Target, a glutaredoxin domain-containing protein from Blastocystis: MDYCILLTSNLDSRYLNNVNMLKTYFENRGIPYDEIDGAESKNRKLRDILMKVAVDNGGKAEYPSLFIMRSNRNIQFVGNWHRIQMILDNDCISPEDLKKMPEVYTFGRYFRDIL

Starting antibody Fv: VH: QVQLQESGPGLVKPSETLSLTCTVSGGSISGPSYLLGWIRQPPGKGLEWIGSIRGKTRTIYNPSLKSRVTISVDTSKNQFSLKMNSMTAADTAVYYCARDDYLLYLLPDTDTDDEPMYWGQGTLVTVSS VL: QSALTQPPSVSGAPGQRVAISCTGSSANIGAGNLVHWYQQLPRTAPKLLIYGNTYRPSGVPDRFSGSQSGTSASLVITGLQPEDEADYFCQSEDGNTSEEVFGTGTKVTVL

Co-folded model of the target and the binder:
Amino acid sequence: MDYCILLTSNLDSRYLNNVNMLKTYFENRGIPYDEIDGAESKNRKLRDILMKVAVDNGGKAEYPSLFIMRSNRNIQFVGNWHRIQMILDNDCISPEDLKKMPEVYTFGRYFRDIL
Amino acid sequence: QVQLQESGPGLVKPSETLSLTCTVSGGSISGPSYLLGWIRQPPGKGLEWIGSIRGKTRTIYNPSLKSRVTISVDTSKNQFSLKMNSMTAADTAVYYCARDDYLLYLLPDTDTDDEPMYWGQGTLVTVSS
Amino acid sequence: QSALTQPPSVSGAPGQRVAISCTGSSANIGAGNLVHWYQQLPRTAPKLLIYGNTYRPSGVPDRFSGSQSGTSASLVITGLQPEDEADYFCQSEDGNTSEEVFGTGTKVTVL
Repeated sequence: MDYCILLTSNLDSRYLNNVNMLKTYFENRGIPYDEIDGAESKNRKLRDILMKVAVDNGGKAEYPSLFIMRSNRNIQFVGNWHRIQMILDNDCISPEDLKKMPEVYTFGRYFRDIL
Repeated sequence: QVQLQESGPGLVKPSETLSLTCTVSGGSISGPSYLLGWIRQPPGKGLEWIGSIRGKTRTIYNPSLKSRVTISVDTSKNQFSLKMNSMTAADTAVYYCARDDYLLYLLPDTDTDDEPMYWGQGTLVTVSS
Repeated sequence: QSALTQPPSVSGAPGQRVAISCTGSSANIGAGNLVHWYQQLPRTAPKLLIYGNTYRPSGVPDRFSGSQSGTSASLVITGLQPEDEADYFCQSEDGNTSEEVFGTGTKVTVL
């Protein structure tokens, strides 16, 4: 089963309201996520690994960053904030219209597992 | 150190429901990184995955068992449970619980005492008439 | 779903090298799904031996090594010791169904 990793920083308030909205969106849809505070010293190794995954996959070492831990234990980079916002906007598309748009990214399509 | 222990009846009559509980000590089961699972092993045979749960509600079951299996979590007791209906002699096995921490797969080269996956000691469940 | 195929048994003398194959398909190991290995000593629970194809948990001797190529994985034990006599199981995930899939098991006998 898949789950999200949301890499944030309590020392970086630029996207605080957006991050809170995203967490509420996940909670309302039953999407499991783990929030990793990159400013915590105990998370330094995990943060550095996640930031490398982001950079290696077309992103930047920035907060927030979103990842999916796949059921096969592989990690997938979803995006930094601008890409996360695009995916959120796409989730407003009706299910009927989405059937005509098979290549559009939505969180529903990222999470095809049991909800 | 994380330890898992199964508890429940060792003897079940045919057609009745098996109920097992796994108690976790020295670690947490709370949070989405933990996948909590049940595996069984008939005497002298291999391992069969029964099902797994993430969080309180996200389950996946072995399709051959899905119609009679329910896995649940009680985070206040640090426990998770297996219920299996309509038991038969073919269900006689040692039942194991397991906790798998998906975040530890990202940290393979660290000096940590933690392992991604821990198993319980197992409990034999015999189904006899 | 099909189990991962392992030889039923392998044997070796102390100090020897043994290898255990774990044969899957394009739907599991061949899809890039990781392989994990468990050691089950007699009358005990399985214990994690190798994870993510190649990594050893703390406390596992370096005479145990794992590898993956194509649709198969391998566990190698060098310098075989009497305490290595156990059952060994590989495990992966079905890439189509996300179900956990165990290998058929291999008994290692130390001669």

The site spans the target's N-terminus (Met1, Tyr3), the stretch from Gly30 to Asp34, a helix bearing Lys45 and Leu46, the strands and turn from Met69 to Ile75, and the C-terminal tail. Residues are numbered sequentially along each chain. All structures are predicted, and every binding outcome is computed from them rather than measured.

The first step changes heavy-chain Asp100, salt-bridged to target Arg73, to Glu, and light-chain Leu34, which only grazes target Asn72 through Asn74, to Gln. Predicted binding is stronger, and this becomes the current lead. Glu100 keeps the bridge, while Gln34 hydrogen-bonds to Asn74 and the Arg73 backbone. An amide plausibly suits this polar turn, though either mutation could be responsible.

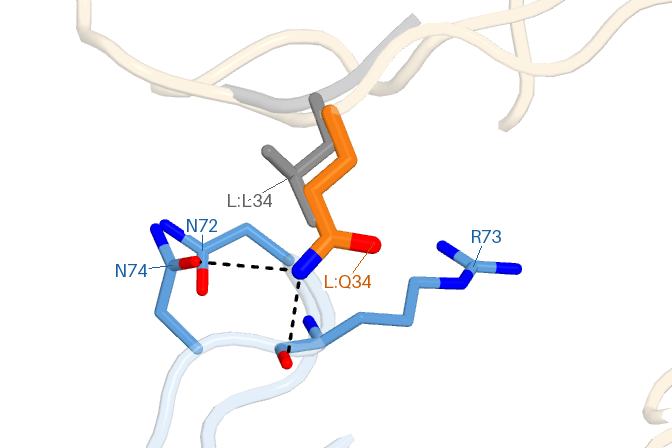
Light-chain Leu34 to Gln beside target Asn72, Arg73 and Asn74, with the old side chain gray, the new one orange and the target blue. Here and below, any dashes link polar atoms that lie close in one sampled model; the text follows the consensus of the predictions, so the two can differ.

Next, heavy-chain Ile60 and Tyr102 both become Thr. Ile60 rests on target Met1, and Tyr102 lies against Tyr3, Met69, Ser71 and Arg73. Computed binding goes down sharply. Thr60 hardly reaches Met1 and Thr102 keeps only Arg73, so lost packing is the likely cost.

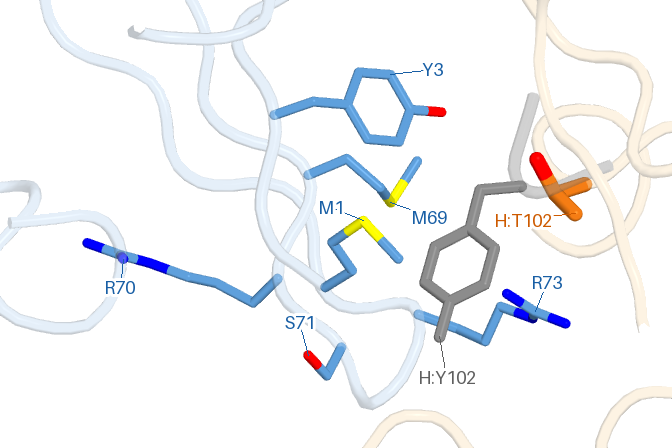
Heavy-chain Tyr102 to Thr, with target Tyr3, Met69, Ser71 and Arg73.

Heavy-chain Pro32, against target Tyr3 and Pro32 through Asp34, goes to Ala, and heavy-chain Asp111, brushing Lys45, to Gly. The pair is computed to be favorable and is carried forward. The backbones of heavy-chain Ala32 and Ser33 now hydrogen-bond to target Asp34, perhaps because removing proline frees an amide and relaxes the loop. Gly111 makes no lasting contact, and its share is unknown.

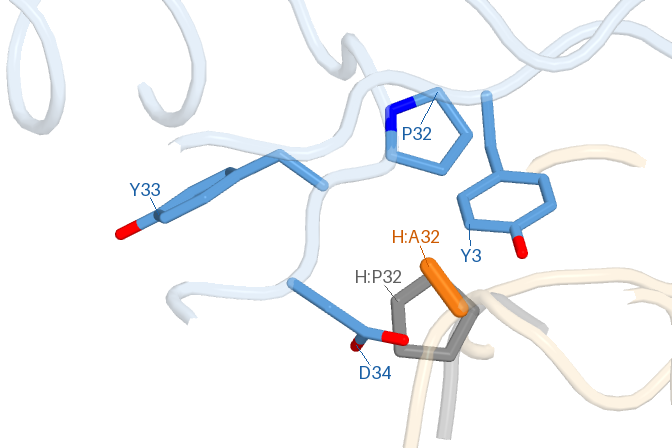
Heavy-chain Pro32 to Ala, with target Tyr3, Pro32, Tyr33 and Asp34.

Heavy-chain Ala32 to Pro is then combined with Ser33 to Gly; both old residues touch target Tyr3 and bond to Asp34. Predicted binding is much weaker, and the complex cannot be modelled reliably. Proline beside a flexible glycine may disturb the backbone that meets Asp34.

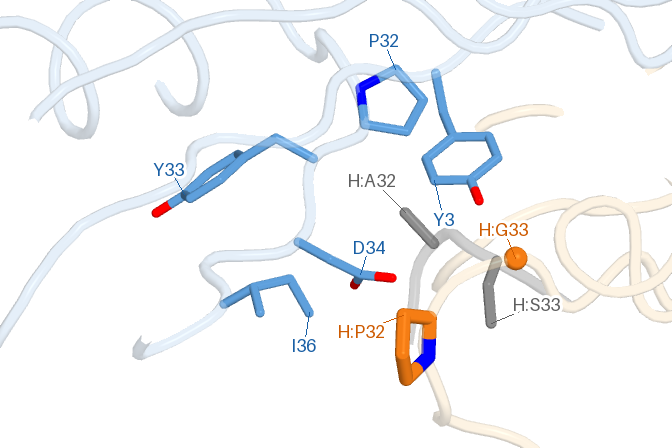
Heavy-chain Ala32 to Pro and Ser33 to Gly, laid onto the earlier pose near target Tyr3 and Asp34.

On the light chain, Ser98, skimming target Met1, Ser71 and Asp113, becomes Thr, and Glu100, now without a steady partner, becomes Arg. Computed binding drops a long way. Thr98 meets Ser71, but Arg100 sits close to target Arg73, which suggests charge repulsion.

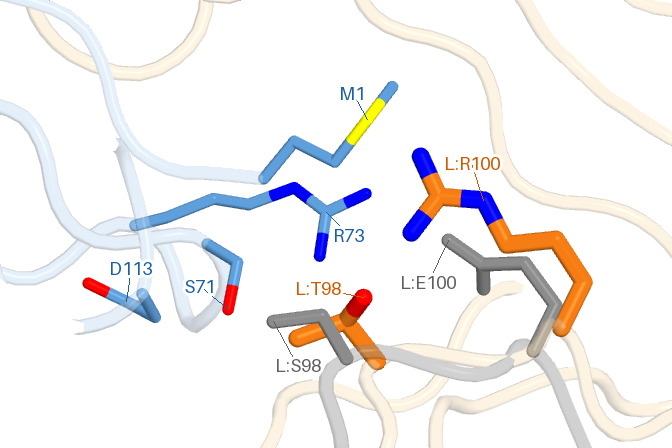
Light-chain Ser98 to Thr and Glu100 to Arg, with target Ser71 and Arg73.

The following step takes heavy-chain Ser33, at target Tyr3 and Asp34, to Phe, and heavy-chain Arg54 to Leu. Arg54 covers target Met1, Tyr3 and Pro32 and hydrogen-bonds to the Met1 backbone. This variant is predicted to bind far more weakly. No dependable pose emerges, so the cause is uncertain, though leucine cannot supply arginine's hydrogen bond.

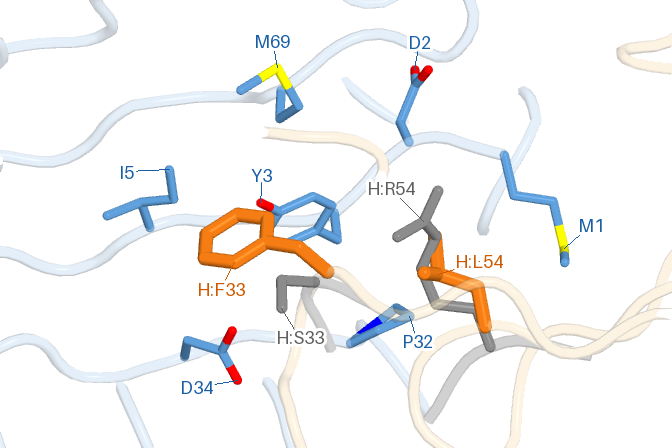
Heavy-chain Ser33 to Phe and Arg54 to Leu, laid onto the earlier pose near target Met1, Tyr3 and Asp34.

Heavy-chain Tyr105, lying on target Arg73, goes to Ala, while light-chain Asn33, currently without a stable contact, goes to Ser. Predicted binding is weaker. Ala105 scarcely touches Arg73 and Ser33 only grazes Asn72. Losing the ring may matter, although the heavy-chain Arg54 bond to Met1 also disappears.

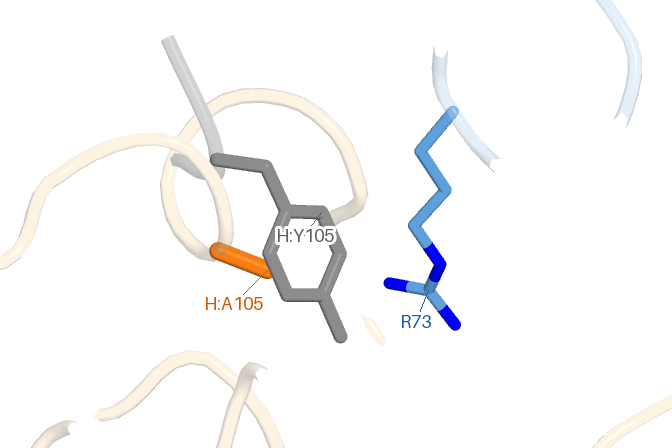
Heavy-chain Tyr105 to Ala at target Arg73, with the old binder laid onto the new pose.

Heavy-chain Tyr102, spanning target Tyr3, Met69, Ser71 and Arg73, changes alone to Gln. The mutation is computed to be unfavorable. Gln102 just brushes Tyr3, and the heavy-chain Glu100 salt bridge is lost. The broad ring probably both fills this space and steadies its neighbors.

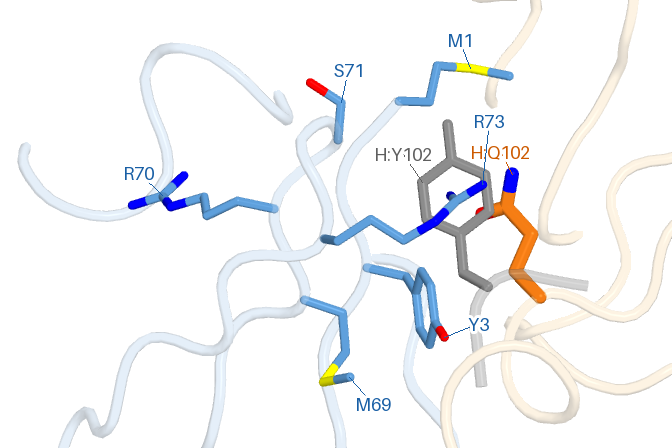
Heavy-chain Tyr102 to Gln, with target Tyr3, Met69, Ser71 and Arg73.

Heavy-chain Leu35, on target Met1, becomes Ile, and light-chain Glu93, bonded to Ser71 and salt-bridged to Arg73, becomes Thr. Computed binding goes down. Ile35 still meets Met1, and Thr93 trades the bridge for a hydrogen bond. Heavy-chain Ser33 also loses its backbone bond to Asp34, leaving the cause unresolved.

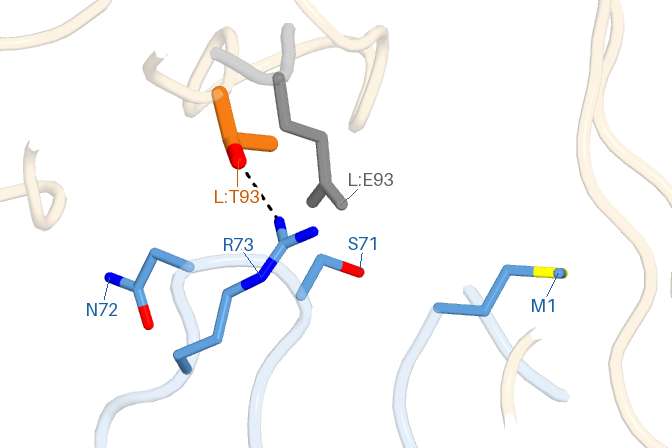
Light-chain Glu93 to Thr, with target Ser71, Asn72 and Arg73.

Heavy-chain Arg54, which engages target Met1, Tyr3 and Pro32, goes to Ser by itself. Predicted binding is far weaker. Ser54 holds no steady contact, and heavy-chain Tyr102 slips off Met69 and Ser71. Arginine's reach and hydrogen-bonding tip appear to anchor the interface.

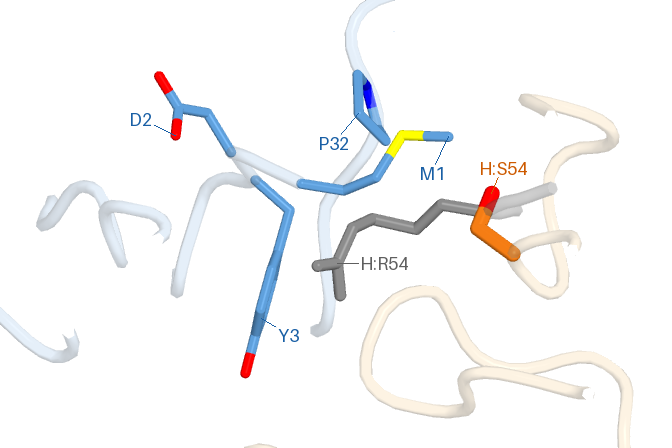
Heavy-chain Arg54 to Ser, with target Met1, Tyr3 and Pro32.

Heavy-chain Ser33, touching target Tyr3 and backbone-bonded to Asp34, changes to Arg. The design is predicted to bind more tightly and becomes the current lead. Arg33 makes the same contacts, so they do not explain the gain. Attraction to acidic Asp34 is possible, but no salt bridge is seen.

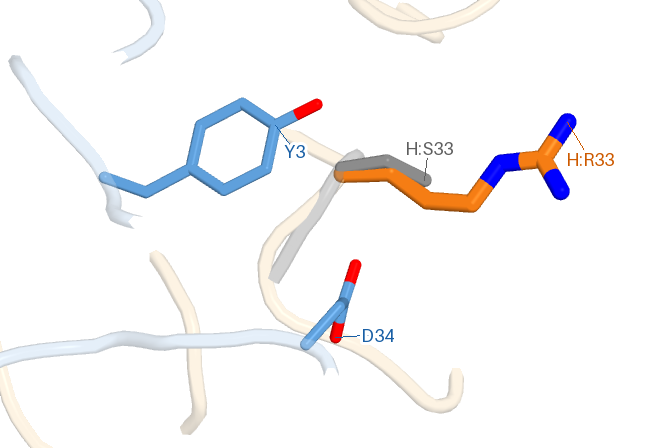
Heavy-chain Ser33 to Arg, with target Tyr3 and Asp34.

Heavy-chain Arg54, still bonded to target Met1, now becomes Tyr, and heavy-chain Tyr105, on Arg73, becomes His. Computed binding falls steeply. Tyr54 touches Met1 and Pro32 but gives up Tyr3 and the hydrogen bond, while His105 leaves Arg73. These losses apparently outweigh a new salt bridge from heavy-chain Arg33 to Asp34.

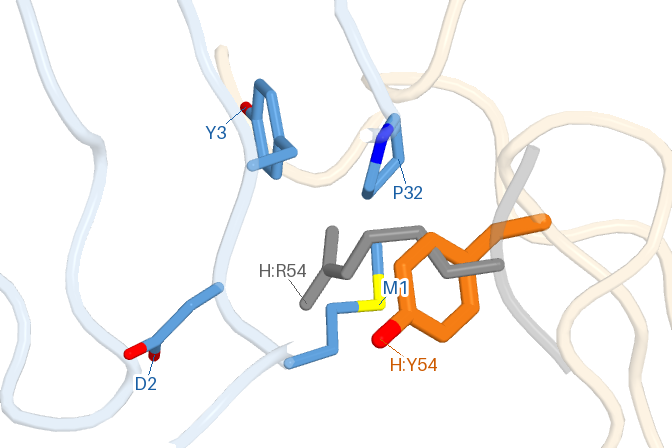
Heavy-chain Arg54 to Tyr, with target Met1, Tyr3 and Pro32.

Heavy-chain Tyr102 to Arg comes with Leu106 to Ala. Both old residues contact target Met69, with Tyr102 also against Arg73 and Leu106 against Ile75. The combination is computed to be strongly unfavorable and yields no trustworthy pose. It may strip hydrophobic packing while placing positive charge near Arg73.

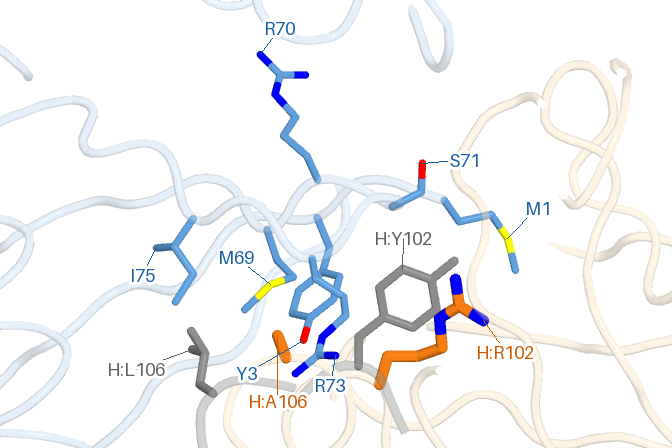
Heavy-chain Tyr102 to Arg and Leu106 to Ala, with target Met69, Arg73 and Ile75.

Heavy-chain Arg58, touching target Pro32 and Leu115 and bonded to the Asp113 backbone, goes to Asn. Light-chain Glu93, now only hydrogen-bonded to Ser71, goes to Tyr. Predicted binding is about the same, and the lead stays. Asn58 meets Met1, Pro32 and the Gly30 backbone, and Tyr93 rests on Ser71 and Asn72, perhaps offsetting what is lost.

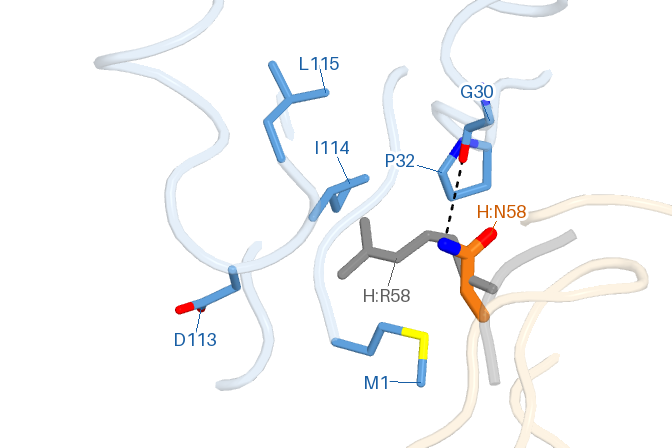
Heavy-chain Arg58 to Asn, with target Gly30, Pro32, Asp113 and Leu115.

Heavy-chain Thr57, hydrogen-bonded to the target Gly30 backbone, becomes Glu, and heavy-chain Tyr105, on Arg73, becomes Phe. The variant is predicted to bind more weakly. Phe105 keeps its contact, whereas Glu57 loses the bond and sits near target Glu27. That makes Glu57 the likelier cause, though it is not tested alone.

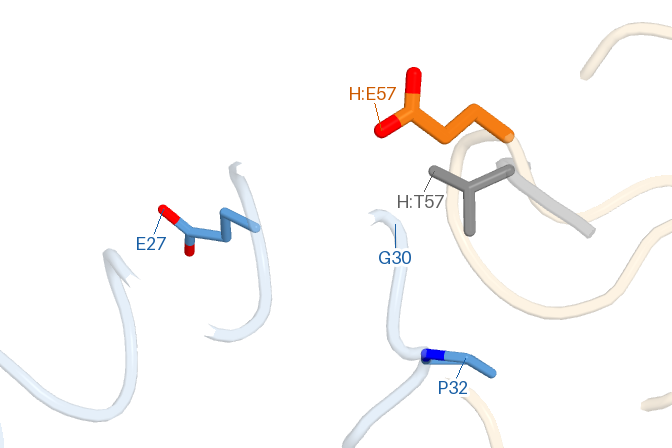
Heavy-chain Thr57 to Glu, with target Glu27, Gly30 and Pro32.

Heavy-chain Arg58 to Asn is paired with Tyr102 to Gln, replacing the residues that meet the target's tail and its Tyr3 and Met69 patch, respectively. Computed binding goes down heavily. Asn58 touches only Met1, and Gln102 barely reaches Tyr3. The drop exceeds that for Gln102 alone on an earlier lead, so Arg58 may matter more once the ring is gone.

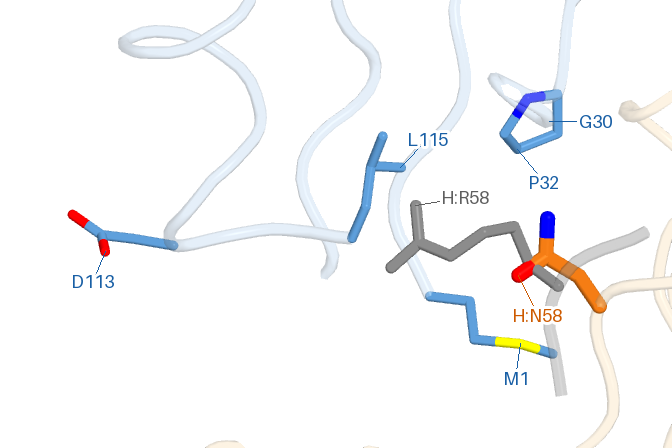
Heavy-chain Arg58 to Asn, with target Met1, Pro32, Asp113 and Leu115.

Light-chain Glu93, bonded to target Ser71, changes to Tyr on its own. Computed binding is essentially level, and the lead is kept. Packing on Ser71 and Asn72 seems to make up for the hydrogen bond. This also implies that heavy-chain Asn58 is roughly neutral alongside Tyr93.

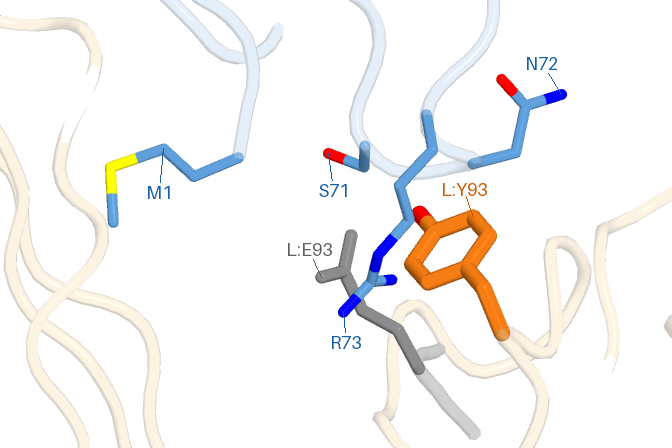
Light-chain Glu93 to Tyr, with target Ser71, Asn72 and Arg73.

The best design carries heavy-chain Pro32 to Ala, Ser33 to Arg, Asp100 to Glu and Asp111 to Gly, plus light-chain Leu34 to Gln. Its interface is modelled with confidence, and it is predicted to bind far more tightly than the start.

Final sequence: VH: QVQLQESGPGLVKPSETLSLTCTVSGGSISGARYLLGWIRQPPGKGLEWIGSIRGKTRTIYNPSLKSRVTISVDTSKNQFSLKMNSMTAADTAVYYCAREDYLLYLLPDTGTDDEPMYWGQGTLVTVSS VL: QSALTQPPSVSGAPGQRVAISCTGSSANIGAGNQVHWYQQLPRTAPKLLIYGNTYRPSGVPDRFSGSQSGTSASLVITGLQPEDEADYFCQSEDGNTSEEVFGTGTKVTVL

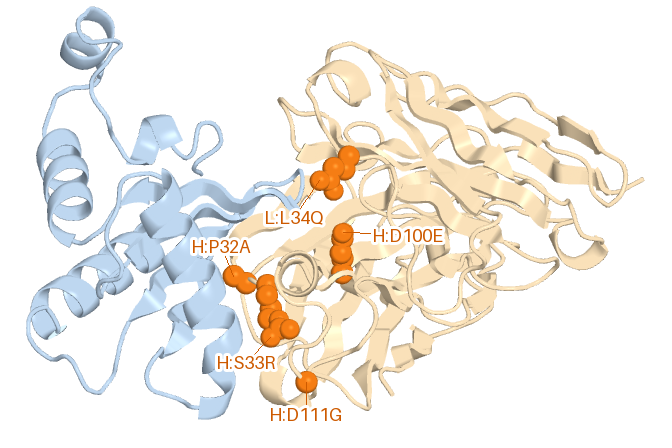
The final complex, with the target pale blue, the binder pale orange and the changed side chains as orange spheres.

Against this target, the predictions favor arginine at heavy-chain 54, reaching Met1, Tyr3 and Pro32, and tyrosine at heavy-chain 102, spanning Tyr3, Met69, Ser71 and Arg73. Single mutations support both, as well as Arg over Ser at heavy-chain 33. Evidence from paired mutations points to Ala at heavy-chain 32 facing Asp34, Thr57 at Gly30, and hydrophobic Ile60 and Leu106 on Met1 and Met69. Around target Arg73, the favored arrangement has an acid at heavy-chain 100, tyrosine at heavy-chain 105 and polar Gln at light-chain 34. Heavy-chain 58 and light-chain 93 allow some latitude. The predictions argue against replacing heavy-chain Arg54 or Tyr102 and, more tentatively, against positive charge near target Arg73 or an acid near Glu27.